Target, large ribosomal subunit protein uL23 from Candidatus Roizmanbacteria (possibly a single domain): MTNIILKSPVVTEKATALAQKNVYAFIVSLLATKDQIRNAVESYYGVKVGSIRITIRKGKVQRVGKRMVPKLVANKKIAYITVTKGSISLFPKA

Starting design, a 75-residue minibinder: GGGDDDDLDRVRDFVNLLVDAAMDILDSGGGDIEAIEASIAIIRALARRYPELREEAEDAIEILELIIDLIRESS

The two are predicted to dock like this:
Amino acid sequence: MTNIILKSPVVTEKATALAQKNVYAFIVSLLATKDQIRNAVESYYGVKVGSIRITIRKGKVQRVGKRMVPKLVANKKIAYITVTKGSISLFPKA
Amino acid sequence: GGGDDDDLDRVRDFVNLLVDAAMDILDSGGGDIEAIEASIAIIRALARRYPELREEAEDAIEILELIIDLIRESS
């Protein structure tokens, strides 16, 4: 269940700046609730989560192949997670 | 228009776009806090018109305020 909730961390320069404020961005399951995300992060990383903010990056129609067939790129749900105790290492490599 | 599903999706997309734009400003080294503050004002207005998006709008505003704080600290 926890693996299904947290798909991957967002590791960008923007994410590095957020980490200065103990805010960590994750791509999460589209079905995940804030409670599920909190439980997954606290359990997996051993931290305490304060607040969770969610944005959804809507997929867009892309034309693929030489026939220009429309294809919908899947939506991504991004959770911005504030940690109040502990820290998360988002950058095992830069 | 209010209440149209297509309208809500477009408003949601716009709110997310404003957050992305603010992240780009932060990544570029900051500087344009006024644009981010304008985005917050827009999102507040949209939240009043589209109550269905209130939670998403509040989340977006809090992210934008965090970005402003980070930019001010780095200047």
């Amino acid at each position: 269940m926890t693996n299904i909730i947290l798909k991957s961390p967002v590791v960008t320069e923007k994410a590095t700046a957020l980490a200065q404020k103990n805010v960590y961005a994750f791509i999460v399951s589209l079905l995940a609730t804030k409670d599920q995300i909190r439980n997954a992060v606290e359990s997996y990383y051993g931290v305490k989560v304060g607040s969770i903010r969610i944005t959804i990056r809507k997929g867009k129609v892309q034309r693929v192949g030489k026939r220009m067939v429309p294809k919908l790129v899947a939506n991504k749900k991004i959770a911005y997670i504030t940690v109040t105790k502990g820290s998360i290492s988002l950058f095992p490599k830069a | 228009g209010g209440g149209d599903d297509d309208d809500l999706d477009r408003v949601r997309d716009f709110v997310n776009l404003l957050v992305d734009a603010a992240m780009d400003i932060l990544d570029s080294g900051g500087g344009d806090i006024e644009a981010i503050e304008a985005s917050i004002a827009i999102i507040r207005a949209l939240a009043r018109r589209y109550p269905e998006l209130r939670e998403e709008a509040e989340d977006a505003i809090e992210i934008l305020e965090l970005i402003i704080d980070l930019i001010r600290e780095s200047s």

The target site combines helical residues (Glu13, Lys14, Ala17, Leu18, Lys21, Lys34), strand residues (Val23, Ile52 through Arg57, Tyr80, Thr82) and Lys58 in a loop. It is rich in positive charge, with nonpolar side chains in between. The binder meets it with helices 1 and 3.

All structures and binding effects here are computed and would need confirming by experiment. Each trial applies swaps to the best binder so far, called the parent.

## Trial 1

Swapping in Glu62Asp/Asp69Glu is predicted to make a stronger binder. The shorter Asp62 keeps the packing and salt bridge with target Arg53. Asp69 only grazes target Lys21, whereas Glu69, one methylene longer, forms a salt bridge with it. That added reach plausibly explains the gain, and this variant becomes the parent.

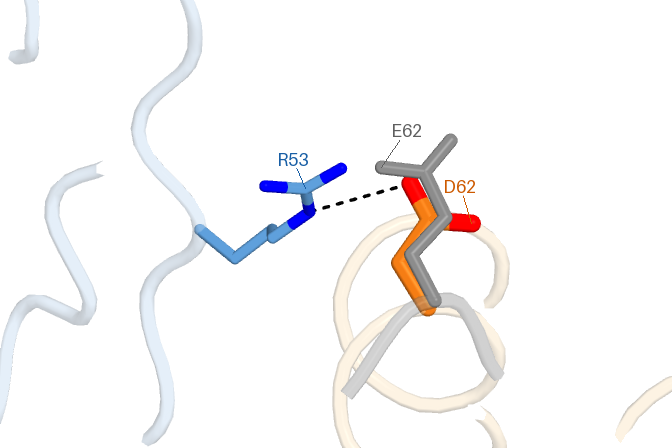
Glu62Asp beside target Arg53, with the old side chain gray, the new one orange and target residues blue. In every panel, a dashed line is a polar contact in that particular model; only those that persist from model to model count as bonds in the text.

## Trial 2

The modeled complex suggests that Gly29Ser/Glu55Asp loosens binding. Loop position 29 makes no lasting contact either way, but shortening Glu55 removes its salt bridge with target Lys34, probably for lack of reach. Binder Met23 also loses its packing on target Tyr80, and binder Leu66 on target Leu18. The parent is kept.

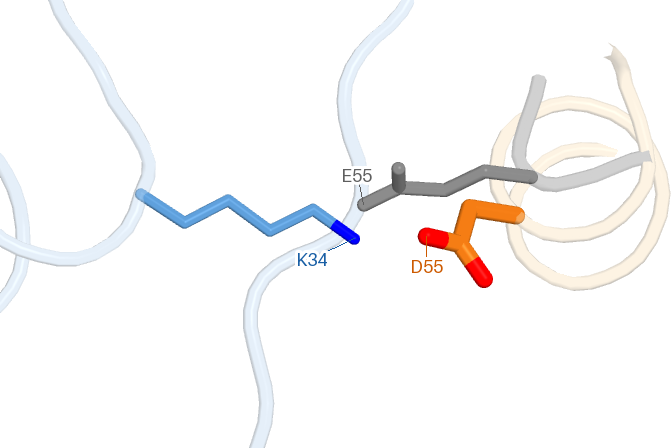
Glu55Asp beside target Lys34.

## Trial 3

When Leu26Tyr/Asp27Ser/Leu66Tyr/Glu69Ala is applied, binding should weaken sharply. No reliable complex emerges, so the parent stays. Its Leu66 fits against target Leu18, Lys21 and Val23, where a bulkier tyrosine may be hard to accommodate. Ala69 cannot keep the salt bridge with target Lys21, and both helix 1 swaps alter residues beside target Lys14.

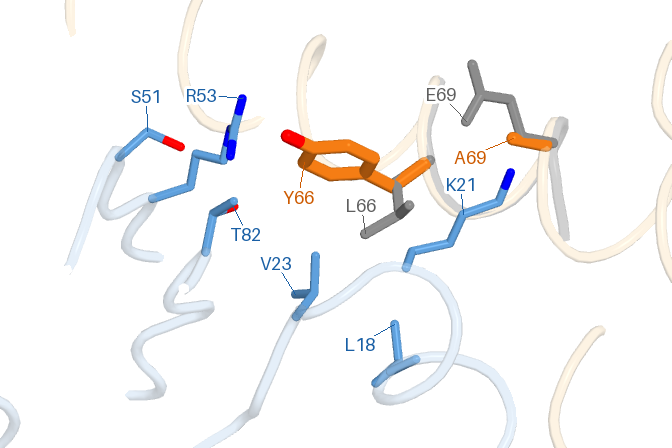
Leu66Tyr/Glu69Ala overlaid on the parent's pose, near target Leu18, Lys21, Val23 and Arg53.

## Trial 4

Introducing Gly3Phe/Ala45Arg/Leu70Phe lowers predicted affinity. Binder positions 3 and 45 have no stable target contact before or after. Leu70 rests on target Ala17, Leu18 and Lys21, but Phe70 reaches only Lys21, and binder Leu66 slips off target Leu18 and Lys21. The ring seems to fit poorly among these particular neighbors, and the swaps are dropped.

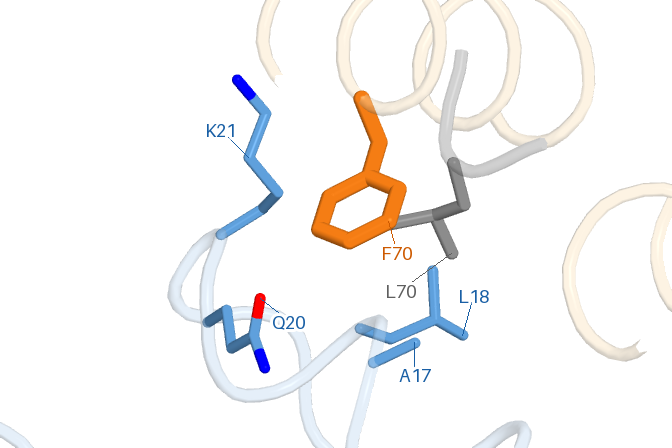
Leu70Phe near target Ala17, Leu18, Gln20 and Lys21.

## Trial 5

Modeled binding with Glu69Arg/Leu70Glu worsens, leaving the parent in place. Reversing the charge at 69 removes the salt bridge with target Lys21. Glu70 packs only on target Ala17, and binder Leu66 again loses target Leu18 and Lys21. A carboxylate is probably a poor cover for this partly nonpolar patch.

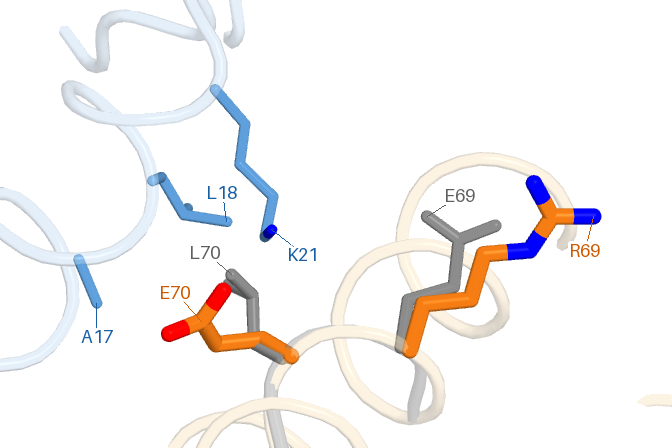
Glu69Arg/Leu70Glu near target Ala17, Leu18 and Lys21.

## Trial 6

As a result of Asp59Glu/Glu69Leu/Leu70Asn/Glu73Tyr, much of the predicted affinity is lost. The variant cannot be placed with confidence and is discarded. The parent's Asp59 pairs with target Lys34, packs on Arg53 and hydrogen-bonds to the Ile54 backbone, an arrangement that may depend on its length. The other swaps remove the acids paired with target Lys21 and make position 70 polar.

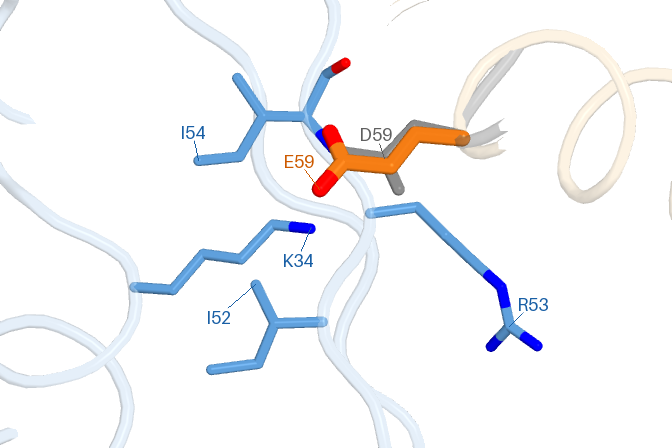
Asp59Glu overlaid on the parent's pose, near target Lys34, Ile52, Arg53 and Ile54.

## Trial 7

Swapping in Asp20Glu/Glu55Arg/Asp59Ala/Asp62Asn is expected to leave a far weaker binder. With no dependable pose, the parent stands. Helix 3 gives up the acids that pair with target Lys34 and Arg53, and Arg55 would put a positive charge near that lysine. This likely matters more than lengthening Asp20, the partner of target Arg57, although the effects are not separated.

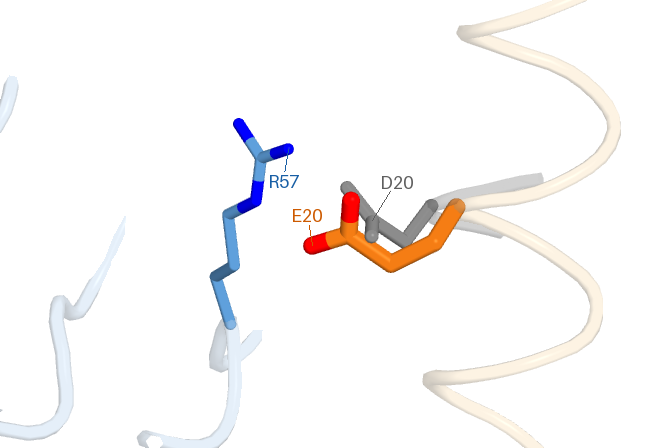
Asp20Glu overlaid on the parent's pose, beside target Arg57.

## Trial 8

The modeled complex suggests that Met23Leu/Ile63Leu/Leu70Phe tightens binding. Leu23 packs on target Lys14 and Leu18, where methionine touched Tyr80. Leu63 keeps target Arg53 and Tyr80, while Phe70 trades target Ala17 and Leu18 for Val23 and retains Lys21.

Binder Asp9 gains packing on target Lys58, and binder Arg12 on Ile56, though Arg12 also nears the like charge of Lys58. Binder Asp13 leaves Lys58, and the salt bridges of binder Glu55 and Asp62 disappear. Since Phe70 also appears in the unfavorable trial 4, its value may depend on the accompanying leucines. This variant becomes the parent.

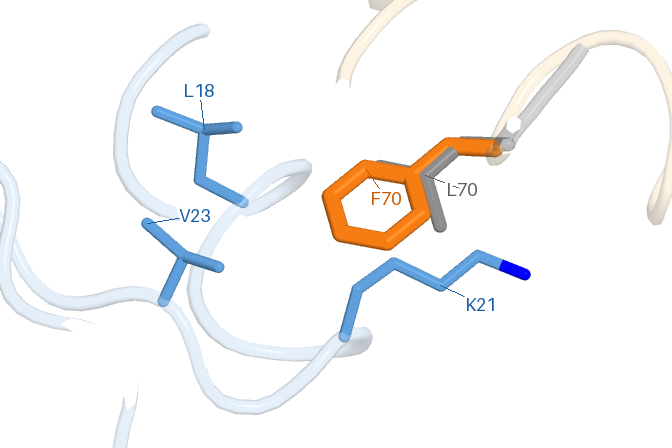
Leu70Phe near target Leu18, Lys21 and Val23, with the earlier binder overlaid on the variant's pose.

## Trial 9

When Ala60Pro/Phe70Glu/Ser74Asp is applied, binding should weaken greatly. Glu70 and Asp74 both form salt bridges with target Lys21, but position 70 loses target Val23, and binder Arg12 leaves target Ile56 and Lys58. Pro60 only brushes target Ile54 and, lacking an amide hydrogen, may distort helix 3. The new ion pairs apparently cannot compensate, and the parent is retained.

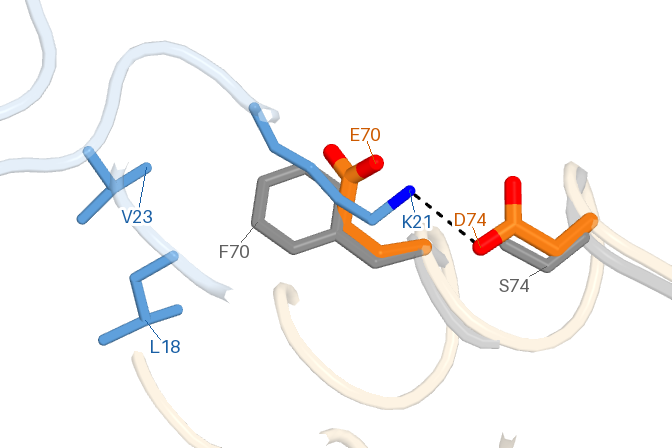
Phe70Glu/Ser74Asp near target Leu18, Lys21 and Val23.

## Trial 10

Introducing Asn16Tyr/Asp20Thr/Asp24Tyr/Glu56Leu lowers computed affinity steeply. No credible pose is found, and the swaps are dropped. They replace the asparagine that hydrogen-bonds to the target Ile56 backbone, the acids paired with target Arg57 and Lys14, and a glutamate lying against Ile56. Helix 1 plausibly needs those polar anchors.

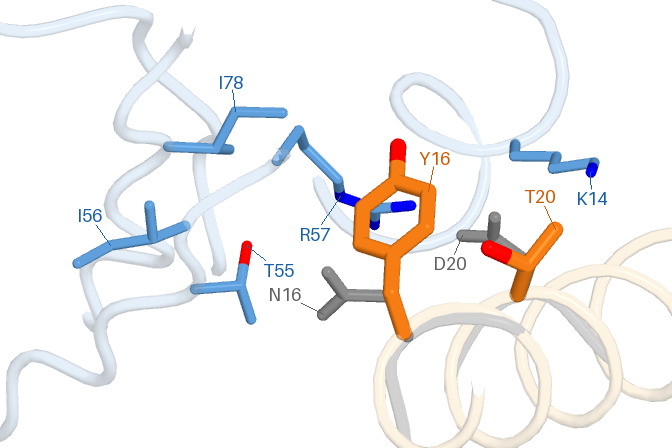
Asn16Tyr/Asp20Thr overlaid on the parent's pose, near target Lys14, Thr55, Ile56 and Arg57.

## Trial 11

Predicted binding with Phe70Leu/Ser74Asp worsens. Asp74 forms a salt bridge with target Lys21, which serine hardly reaches, but Leu70 packs only on that lysine and loses target Val23. Binder Leu66 picks up target Val23 and Arg53, while binder Leu26 loses target Ala17. The ring appears to suit this parent better, and it stays.

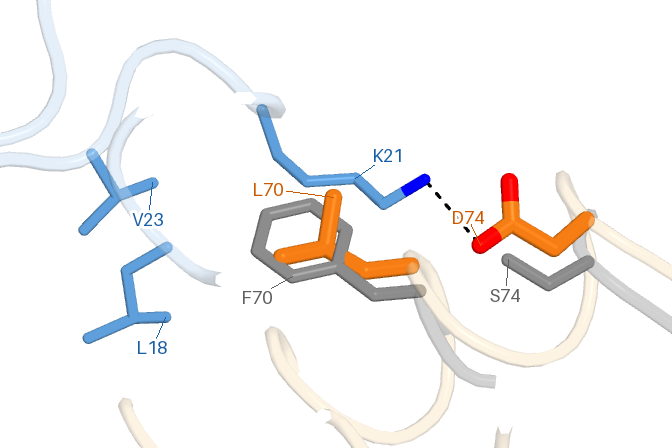
Phe70Leu/Ser74Asp near target Leu18, Lys21 and Val23.

## Trial 12

As a result of Asp27Arg/Glu73Trp, predicted affinity falls markedly. The variant has no trustworthy pose and is set aside. Arginine should relieve the repulsion between binder Asp27 and target Glu13, though it would sit near target Lys14. Glu73 makes no persistent contact in the parent, so the contacts do not explain the size of the loss.

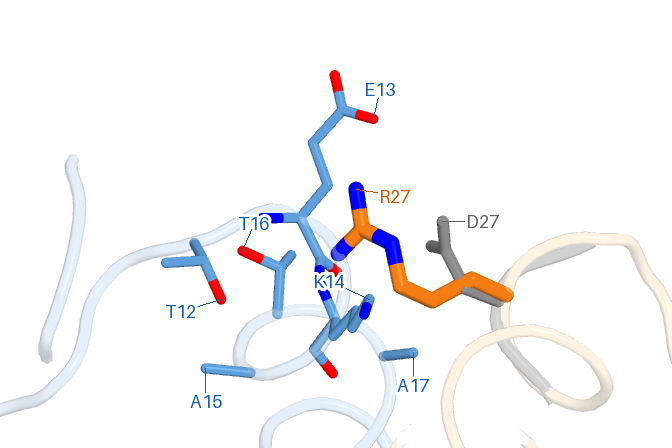
Asp27Arg overlaid on the parent's pose, near target Thr12 through Ala17.

## Trial 13

Swapping in Arg12Glu/Leu23Val/Leu63Ile is predicted to leave a much weaker binder. Its placement is uncertain, and the parent remains. Glu12 would complement target Lys58, but replaces an arginine that packs on Lys58 and Ile56. The shorter Val23 of the binder may fall short of target Lys14 and Leu18, and Ile63 undoes part of trial 8 beside target Arg53 and Tyr80.

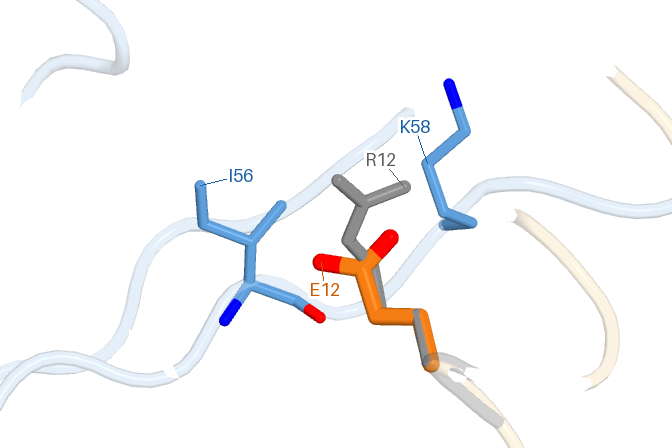
Arg12Glu overlaid on the parent's pose, near target Ile56 and Lys58.

## Trial 14

The modeled complex suggests that Asp27Glu/Ser74Asp tightens binding, and both swaps carry forward. Glu27 remains near the like charge of target Glu13, but its longer chain now packs on Glu13 and Ala17. Asp74 again pairs with target Lys21, this time with binder Phe70 intact. That points to the other swaps as the likelier problems in trials 9 and 11.

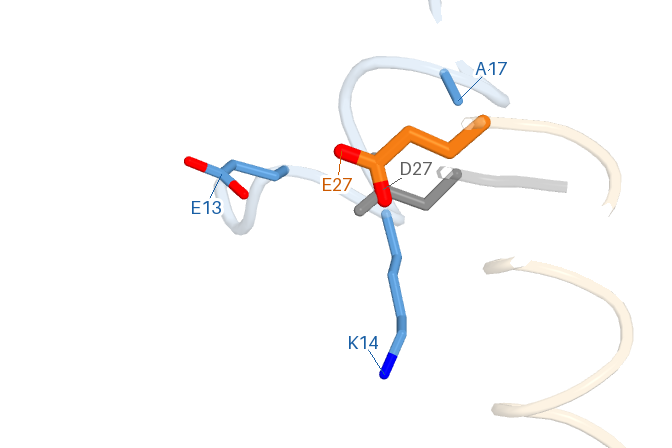
Asp27Glu near target Glu13, Lys14 and Ala17.

## Trial 15

When Leu18Asn/Gly31Ser is applied to the binder, binding should strengthen. Neither position, in helix 1 and a loop respectively, holds a target contact before or after, so the interface offers no explanation. An effect on the binder's own fold is possible. The variant becomes the parent.

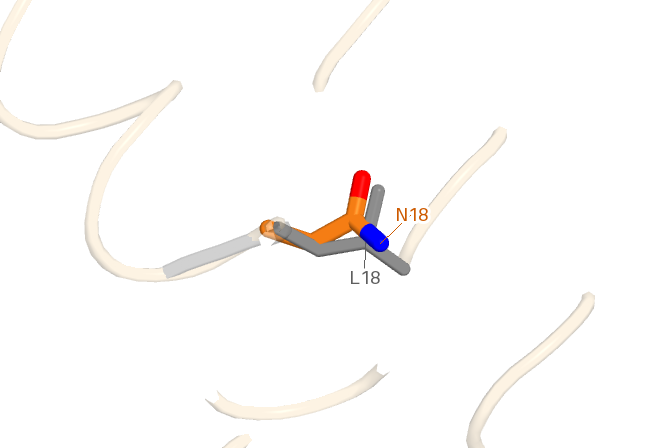
Leu18Asn in the binder, with no target residue close enough to draw.

## Trial 16

Introducing Asp9Glu/Asn16Lys/Leu26Met/Phe70Leu lowers expected affinity substantially. No convincing complex forms, and the parent is kept. Lys16 replaces the hydrogen-bonding partner of the target Ile56 backbone and would bring positive charge toward target Arg57. Leu70 removes the ring covering target Leu18, Lys21 and Val23. The milder swaps at 9 and 26, facing target Lys58 and Ala17, cannot be judged separately.

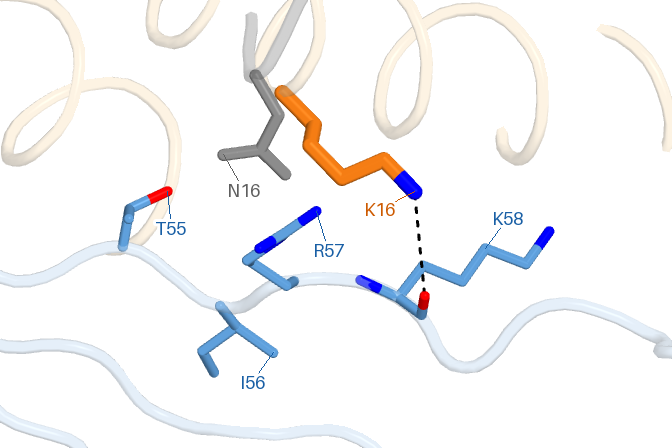
Asn16Lys near target Thr55, Ile56, Arg57 and Lys58.

## Trial 17

Computed binding with Asp9Asn/Asn16Gly/Glu27Asp/Asp62Glu worsens. Asn9 still packs on target Lys58 but forms no salt bridge, and Gly16 loses both target Ile56 and Arg57. Asp27 keeps the repulsion with target Glu13 while giving up its packing. Glu62 restores a salt bridge with target Arg53, apparently too little to offset these losses. The parent stands.

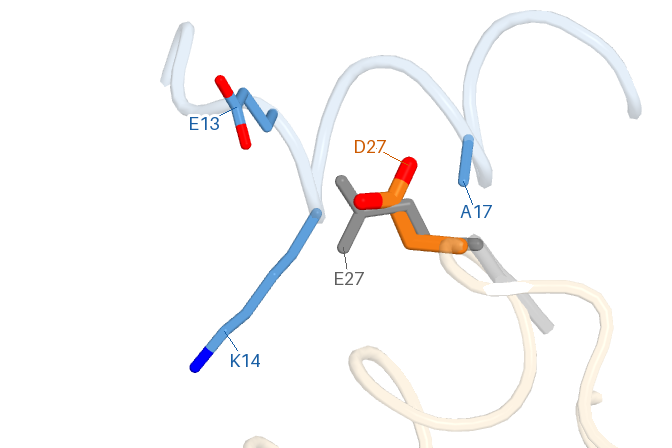
Glu27Asp near target Glu13, Lys14 and Ala17.

## Trial 18

As a result of Leu17Arg/Val19Ile/Glu34Arg/Glu58Asp, predicted affinity is gained. Binder positions 17, 34 and 58 have no stable target contacts either way. Val19 grazes target Tyr80, and the larger Ile19 also lightly touches target Thr55 and Arg57. Binder Asn16 adds a hydrogen bond to Thr55, and binder Asp20 now packs on target Lys14. Helix 1 may sit more snugly, though no single swap can be credited. All are kept.

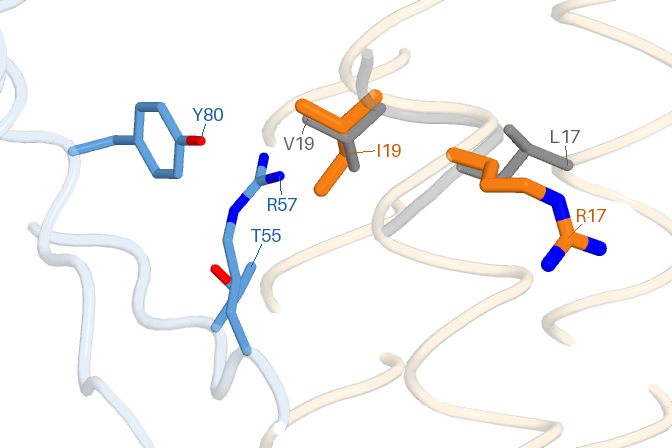
Leu17Arg/Val19Ile with target Thr55, Arg57 and Tyr80.

## What the predictions favor

The trial 18 variant is the best overall, carrying the swaps from trials 1, 8, 14, 15 and 18. It is predicted to bind far better than the starting design, with a confidently modeled interface.

Final design: GGGDDDDLDRVRDFVNRNIDAALDILESGGSDIRAIEASIAIIRALARRYPELREEADDAIDLLELIIEFIREDS

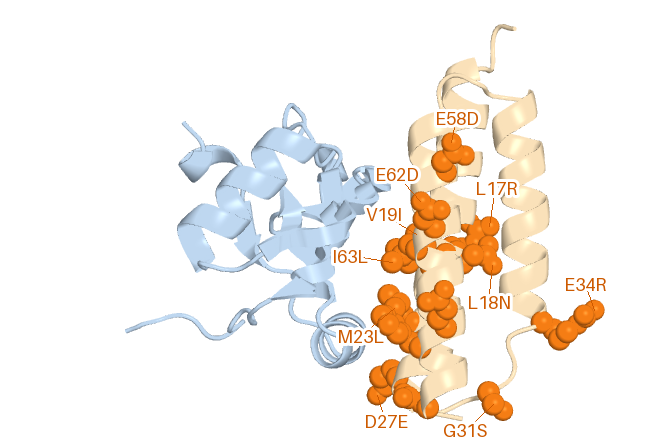
The final complex, with the target pale blue, the binder pale orange and side chains that differ from the start as orange spheres.

The predictions favor acids facing the target's basic residues: binder Asp9 to Lys58, Asp20 to Arg57, Asp24 to Lys14, Asp59 to Lys34, and Glu73 and Asp74 to Lys21. Short polar side chains also engage the target backbone, with binder Asn16 bonding to Ile56 and Asp59 to Ile54.

Between these anchors, the models favor nonpolar side chains that fit together: binder Leu23 on target Lys14 and Leu18, Leu63 on Arg53 and Tyr80, and, in their company, Phe70 on Leu18, Lys21 and Val23. Binder Arg12 and Glu56 add packing on target Ile56, Asp62 on Arg53, and Glu27 on Glu13 despite their like charges.

Because swaps are always tested in groups, the cautions are inferences. The predictions argue against replacing binder Asn16 or Asp59, removing several acids at once, making position 70 polar, or putting proline within helix 3. An extra salt bridge does not ensure better predicted binding when packing or backbone hydrogen bonds are lost alongside it.